The target is Protein Bdm (biofilm-dependent modulation protein).

Target sequence: MFTYYSANTSTAQPALVHAIEQGLRAERGAVTEDDILMELTKWVEATDNDILSDIYQQTINYVVSGQHASL

Starting nanobody, numbered sequentially along the chain: QVQLVESGGGSVQAGGSLRLSCVASGDTDSIRFMGWFRQAPGKEREGVAALSVRRGKPYYADSVKGRFTVSLDNAKNTVYLQMNSLKPEDTALYYCAAGRFAIILFDTTKYVDYWGQGTQVTVSA

Co-folded model of the target and the binder:
Amino acid sequence: MFTYYSANTSTAQPALVHAIEQGLRAERGAVTEDDILMELTKWVEATDNDILSDIYQQTINYVVSGQHASL
Amino acid sequence: QVQLVESGGGSVQAGGSLRLSCVASGDTDSIRFMGWFRQAPGKEREGVAALSVRRGKPYYADSVKGRFTVSLDNAKNTVYLQMNSLKPEDTALYYCAAGRFAIILFDTTKYVDYWGQGTQVTVSA
């Protein structure tokens, strides 16, 4: 629903999620979906850039839709 | 545990206005986003508007931008939805929603931590 008019982000979401997972795994050892969603939520909160906000929100949607593959 | 209680629903003619309220009570410390979903007969529940509790930043569905305003009164733990220029297609059961994640900004109910009971909005032509 909260779709923005930016370019197609379908290829960016897997890379972004993998980067978040790698960072959290290196820091904490184990990573849950809640951890990923919390990081993305904090990123949405922190940005004033509507394009970045849209990318982060689309990434959240990618994660919860079940398209995210386990690493 | 958090309880969400909506009020302010009703019937208006197209072009009219309504203001919805949602009071949050209980252990609200973990809530980062609050907002509104709606569900029309025969349709799936969809996100309408939300805000970041900590930043006060509002977010809107495209279908309501420029007509609806979401706002927060932190002192009362209350989120409002001011609905102007109402259209018959805005007719729906409106739900207050809250949770830890920004997921509240989408058409999915997954990972929404708390829901209100809903308040009916009816807009006649």
């Amino acid at each position: 629903m909260f779709t923005y008019y930016s370019a197609n982000t379908s290829t960016a979401q897997p890379a972004l999620v993998h980067a978040i997972e790698q960072g959290l795994r290196a820091e904490r050892g184990a990573v849950t979906e809640d951890d990923i969603l919390m990081e993305l939520t904090k990123w949405v909160e922190a940005t004033d850039n509507d394009i970045l906000s849209d990318i982060y929100q689309q990434t959240i949607n990618y994660v919860v839709s079940g398209q995210h593959a386990s690493l | 545990q958090v309880q969400l209680v909506e009020s302010g629903g009703g019937s208006v003619q197209a072009g009219g206005s309504l203001r919805l309220s949602c009071v949050a009570s209980g252990d609200t410390d973990s809530i980062r986003f609050m907002g509104w979903f709606r569900q029309a007969p025969g349709k799936e529940r969809e996100g309408v508007a939300a805000l970041s509790v900590r930043r006060g930043k509002p977010y809107y569905a495209d279908s309501v931008k420029g007509r609806f305003t979401v706002s927060l009164d932190n002192a009362k733990n209350t989120v409002y939805l001011q609905m102007n220029s109402l259209k018959p297609e805005d007719t729906a059961l409106y739900y207050c929603a809250a949770g830890r994640f920004a997921i509240i900004l989408f058409d999915t109910t997954k990972y929404v931590d708390y829901w209100g009971q809903g308040t009916q909005v009816t807009v006649s032509a």

Every structure and binding outcome here is a prediction, and nothing is measured.

## Trial 1: R32N, F101S, Y111K

With R32N, F101S and Y111K, the nanobody ranks far lower than the starting design, which remains the incumbent (the best so far). Originally, R32 forms a salt bridge with target E45, while F101 and Y111 both lie against target L37. The variant has no reliable pose, plausibly because it loses a charge pair and both rings at once.

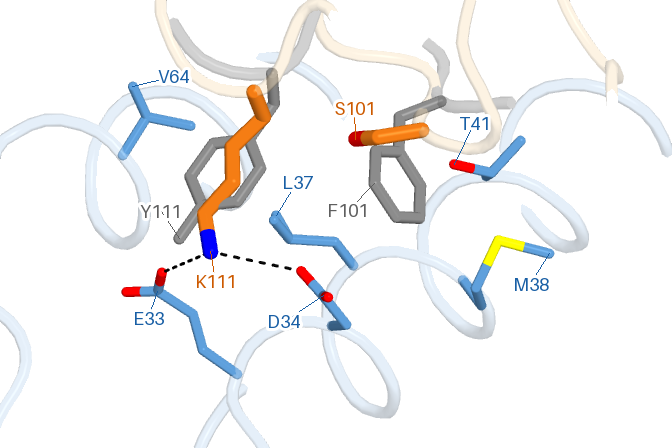
Y111K and F101S near target E33, L37, M38 and V64, with old side chains gray, new ones orange and target residues blue. Each close-up shows one of several predicted models, with close polar atoms joined by dashes; the text counts only contacts that most of the models share.

## Trial 2: F33I, R55K, F101K

Combining F33I, R55K and F101K gives a much poorer predicted binder. In the incumbent, F33 and R55 touch target E45, and F101 covers target D34, L37 and M38. Lysine may suit that partly hydrophobic patch badly, but the variant cannot be placed with confidence.

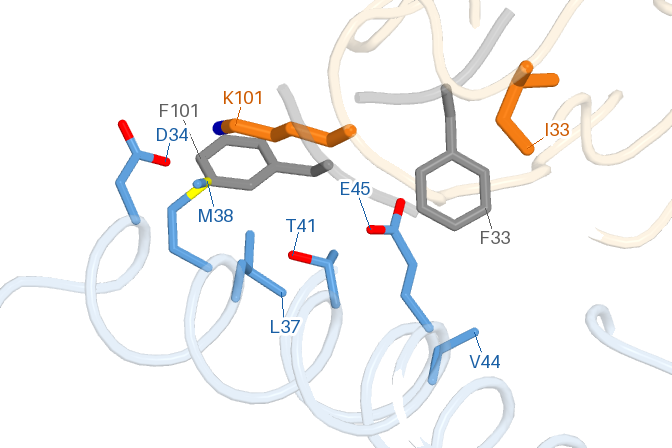
F101K and F33I beside target L37, M38, T41 and E45.

## Trial 3: R32K, R55K, F101E

R32K, R55K and F101E are expected to reduce affinity sharply. Again, no dependable pose emerges. The lysines preserve charge, so suspicion falls on F101E, which would put an acid beside target D34, though its effect is not isolated.

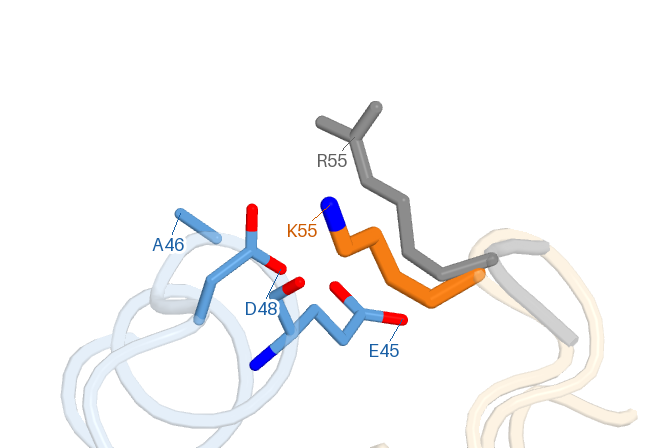
R55K overlaid on the earlier pose, near target E45, A46 and D48.

## Trial 4: R55K, A102L, K110D

The variant carrying R55K, A102L and K110D ranks higher and becomes the incumbent. In a shifted pose, K55 in CDR2 still touches target E45 and adds a hydrogen bond to the backbone of target T47. L102 in CDR3 keeps alanine's contacts with target T41 and V44, and its backbone now also bonds to target Q57. D110 gives up lysine's bond to the backbone of target V64. The new bonds may outweigh that loss, but no single mutation can take the credit.

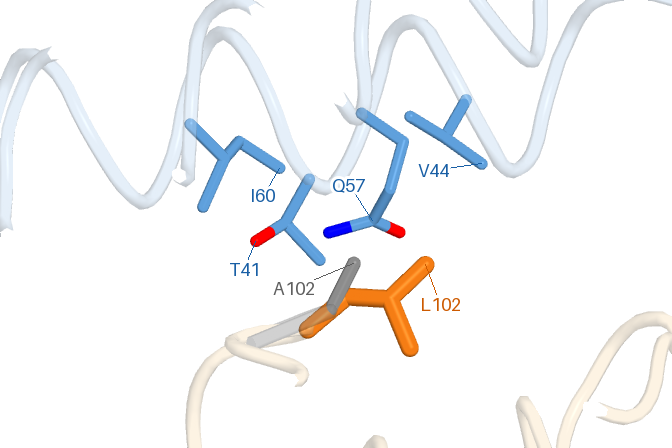
A102L among target T41, V44, Q57 and I60.

## Trial 5: I103M

I103M alone makes a far poorer predicted binder. This CDR3 side chain still meets target I60 and V64 but leaves L37, and binder L102 loses its backbone bond to target Q57. Although binder R100 and Y111 gain contacts, the long, flexible methionine may seat the loop less well.

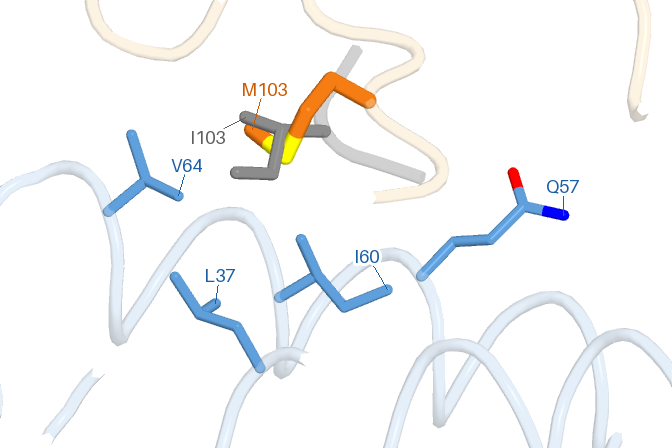
I103M facing target L37, Q57, I60 and V64.

## Trial 6: I103V

I103V is expected to enhance affinity and is carried forward. Like methionine, valine keeps target I60 and V64 and loses L37, so those contacts do not explain the opposite outcomes. A compact, beta-branched side chain may simply fit better here.

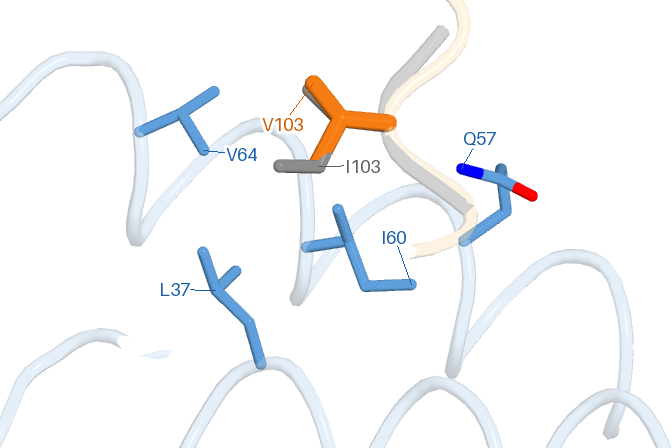
I103V facing target L37, Q57, I60 and V64.

## Trial 7: F33L, S52I, T108N

Together, F33L, S52I and T108N yield a better predicted binder, the new incumbent. None of these positions held a steady contact before, and now only I52 grazes target V44. The benefit may be indirect: binder R54 gains a salt bridge to target E45, and binder I104 and Y111 settle against target Q57 and E33, respectively, although binder R32 leaves target M38.

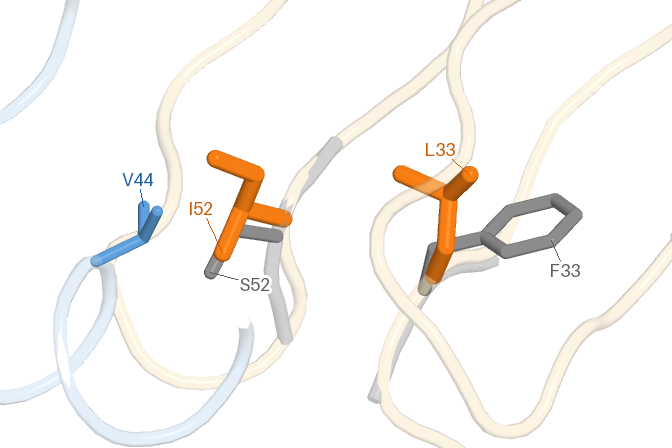
S52I and F33L, shown with target V44.

## Trial 8: G56R, F101I, L105N

With G56R, F101I and L105N, the design ranks far lower. Of phenylalanine's target partners D34, L37 and M38, I101 retains only L37, and neighboring binder R100 loses its salt bridge to target D34. N105 abandons target V64, while R56 finds no lasting partner. Thinner hydrophobic coverage by CDR3 is a likely cause.

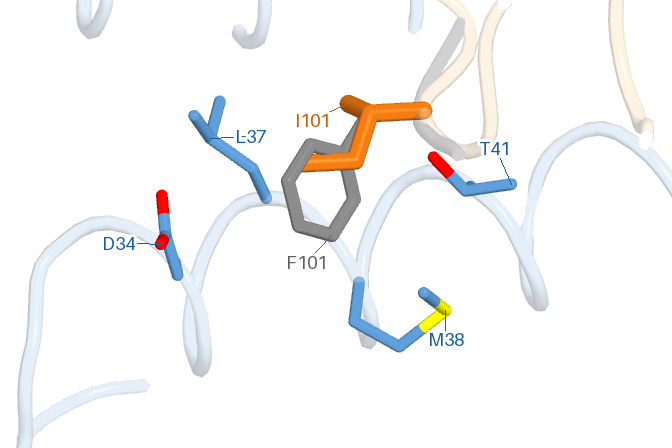
F101I beside target D34, L37, M38 and T41.

## Trial 9: R54N, K55V, K57N

R54N, K55V and K57N should greatly reduce predicted affinity. In the incumbent, R54 pairs with target E45, K55 bonds to the backbone of target V44 and T47, and K57 skims target D50 and D54. The variant has no trustworthy pose, perhaps because CDR2 sheds so much positive charge opposite an acidic surface.

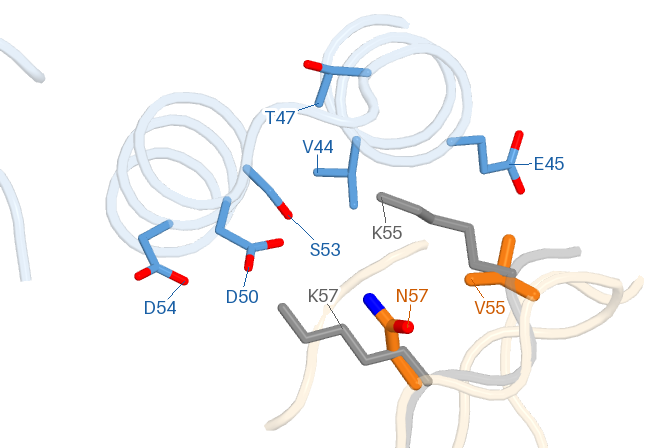
K55V and K57N overlaid on the earlier pose, near target V44, E45, T47, D50 and D54.

## Trial 10: K55S, Y59S, L102Y

A much poorer predicted binder results from K55S, Y59S and L102Y. Neither serine holds a steady contact, so lysine's bonds to the target backbone vanish. Y102 adds a hydrogen bond to target E45, but binder V103 and I104 lose target I60 and Q57. The missing lysine and the bulky ring could both contribute.

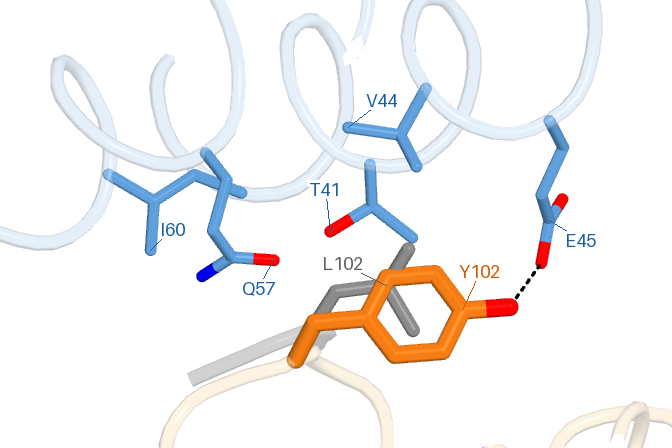
L102Y among target T41, V44, E45, Q57 and I60.

## Trial 11: R32I, Y59S, F101Y

The combination of R32I, Y59S and F101Y ranks far lower. Its pose is too uncertain to read. Isoleucine cannot replace arginine's salt bridge to target E45, and Y101 would bring a hydroxyl toward target L37 and M38. Either seems a likelier cause than losing Y59, which only brushes target Q57.

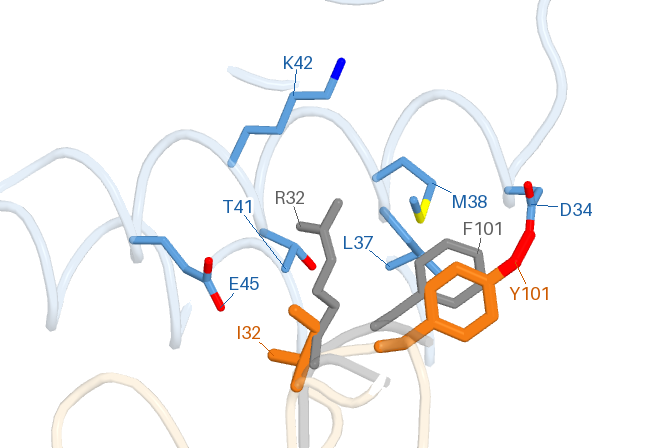
F101Y and R32I near target D34, L37, M38 and E45.

## Trial 12: R32K, L102T, V103L

R32K, L102T and V103L are expected to reduce affinity substantially. All keep their contacts, and T102 even adds a hydrogen bond to target Q57, so the mutated sites explain little. Elsewhere, binder R54 loses its salt bridge and binder I104 and Y111 lose packing, possibly because the larger L103 unsettles the fit.

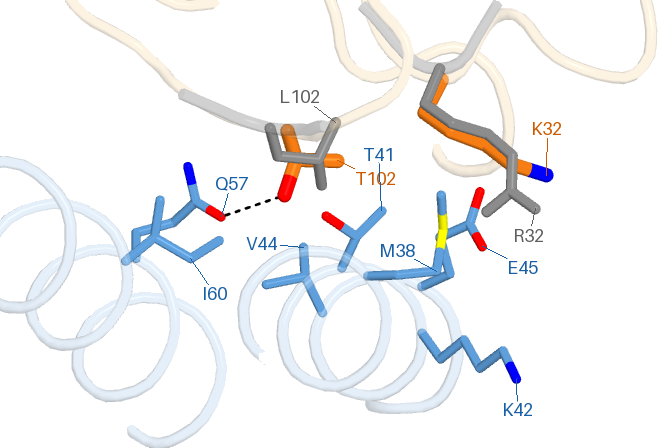
L102T and R32K near target T41, V44, E45 and Q57.

## Trial 13: R54M

R54M ranks about the same, so the incumbent stays. Methionine rests against target E45 as arginine does, but without the salt bridge. That charge pair appears dispensable, perhaps because binder R32 already supplies one.

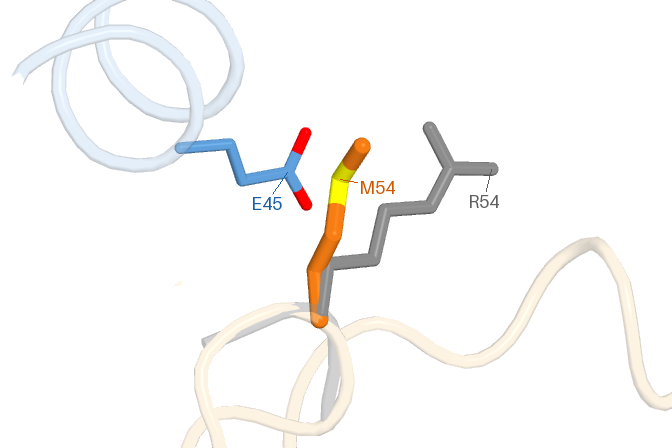
R54M next to target E45.

## Trial 14: R32E

On its own, R32E produces a far poorer predicted binder. This CDR1 position still touches target T41, but its salt bridge with target E45 becomes a close approach of two negative charges. Repulsion on top of lost attraction is the likely reason, and a new bridge from binder K57 to target D54 does not compensate.

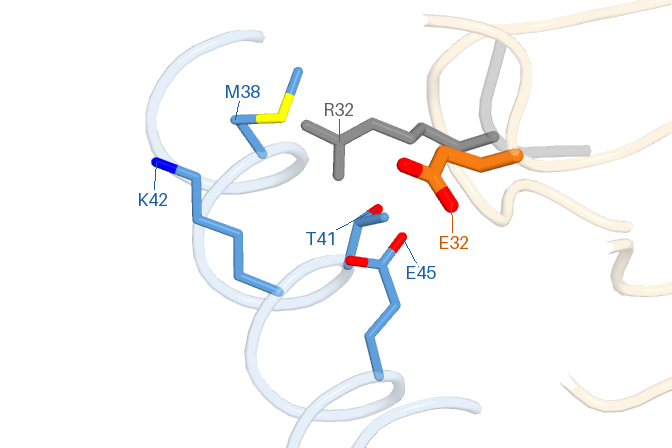
R32E beside target M38, T41, K42 and E45.

## Trial 15: L102V

L102V leaves predicted affinity essentially unchanged and is not adopted. Valine keeps the packing and backbone bond with target T41 but loses target V44 and Q57. Gains elsewhere, including a bond from binder Y59 to target Q57, may offset this.

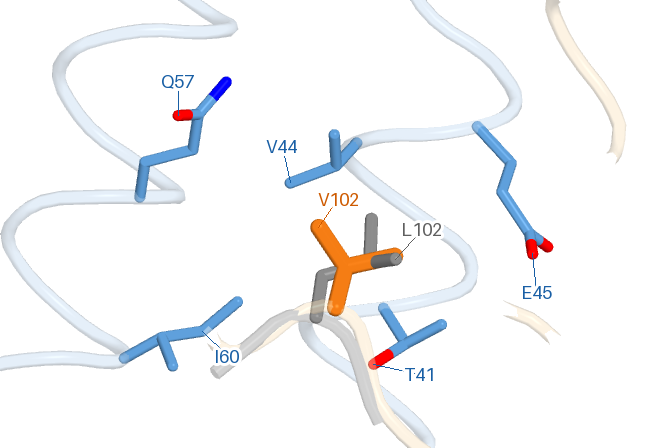
L102V among target T41, V44, Q57 and I60.

## Trial 16: I52S, F101I, D110K

Introducing I52S, F101I and D110K makes the design rank far lower. Positions 52 and 110 revert to their starting residues, altering only glancing contacts of their own. I101 holds target L37 and M38 but loses D34, and binder R100 again loses its salt bridge. The echo of trial 8 implicates F101I without proving it responsible.

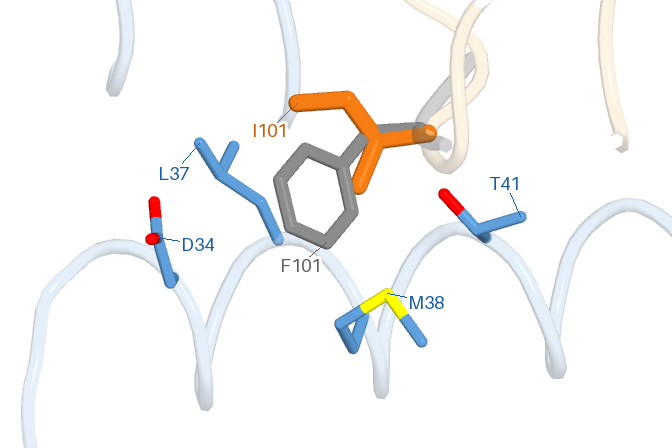
F101I with target D34, L37, M38 and T41.

## Trial 17: R32T, K55G, Y111W

R32T, K55G and Y111W are expected to reduce affinity steeply. No convincing pose is found. The mutations remove the side chains that pair with target E45 from CDR1 and bond to the target backbone from CDR2, and enlarge the ring lying on target E33, L37 and V64. Any of these could matter.

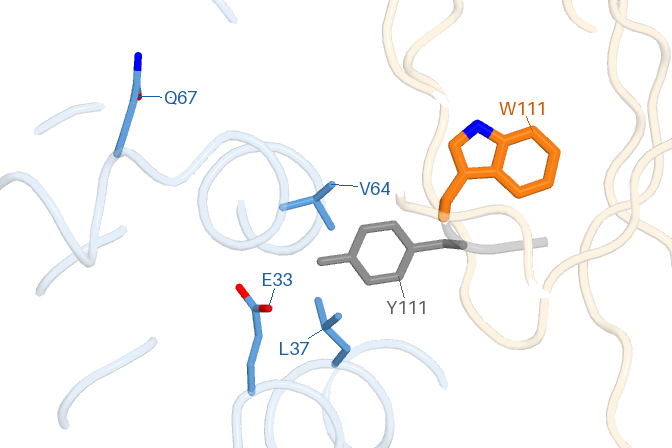
Y111W near target E33, L37, V64 and Q67.

## Trial 18: L105M

L105M is neither a better nor a poorer predicted binder, and leucine stays. Methionine covers target V64 just as leucine does, suggesting some freedom in hydrophobic shape here. Binder Y111 loses its packing against target E33 at no evident cost.

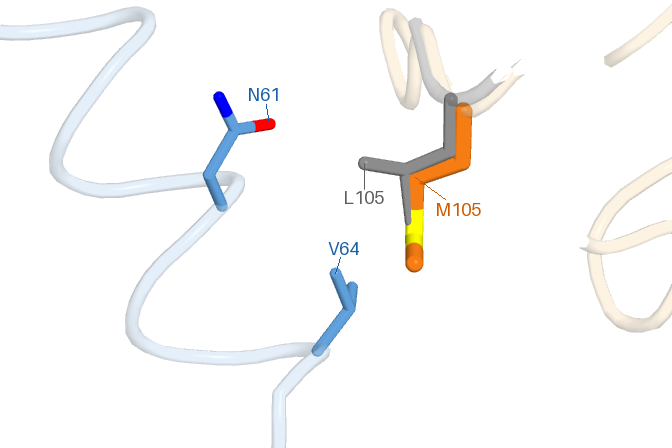
L105M beside target N61 and V64.

## Trial 19: K55L, I104V, Y111Q

With K55L, I104V and Y111Q, the variant ranks far lower. It cannot be positioned reliably. Leucine lacks the amine that bonds to the target backbone, valine shortens the side chain touching target Q57, and glutamine removes the ring covering target L37 and V64. These losses may add up.

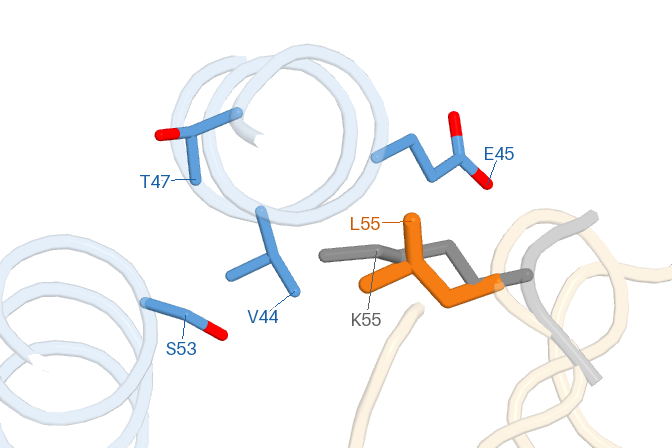
K55L overlaid on the earlier pose, near target V44, E45, T47 and S53.

## The resulting design

The best design is the incumbent from trial 7, carrying F33L, S52I, R55K, A102L, I103V, T108N and K110D. It ranks far higher than the start, and its interface is predicted with confidence.

Final sequence: QVQLVESGGGSVQAGGSLRLSCVASGDTDSIRLMGWFRQAPGKEREGVAALIVRKGKPYYADSVKGRFTVSLDNAKNTVYLQMNSLKPEDTALYYCAAGRFLVILFDNTDYVDYWGQGTQVTVSA

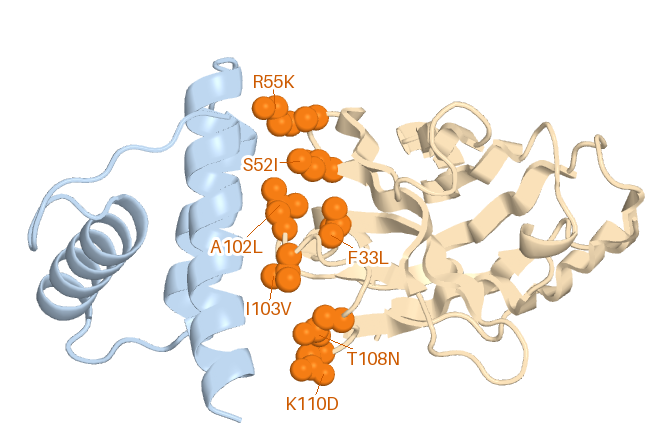
The whole final complex, with the target pale blue, the binder pale orange and side chains that differ from the start as orange spheres.

The predictions favor a hydrophobic CDR3 spread over the target's helical residues L37, M38, T41, V44, I60 and V64. On the binder, that means compact valine at 103, leucine or valine at 102, and leucine or methionine at 105. F101 and Y111 look worth keeping, since every variant replacing either ranks far lower, though always alongside other mutations.

Around that core, the predictions favor positive charge. Binder R32 opposite target E45 has the clearest support, while binder K55 bonds to the target backbone and binder R100 pairs with target D34. Binder position 54 tolerates losing its charge.

The clearest things to avoid in the binder are an acid at 32 and methionine at 103. Combined mutations also argue against polar replacements in the CDR3 core and against stripping CDR2 of its basic residues.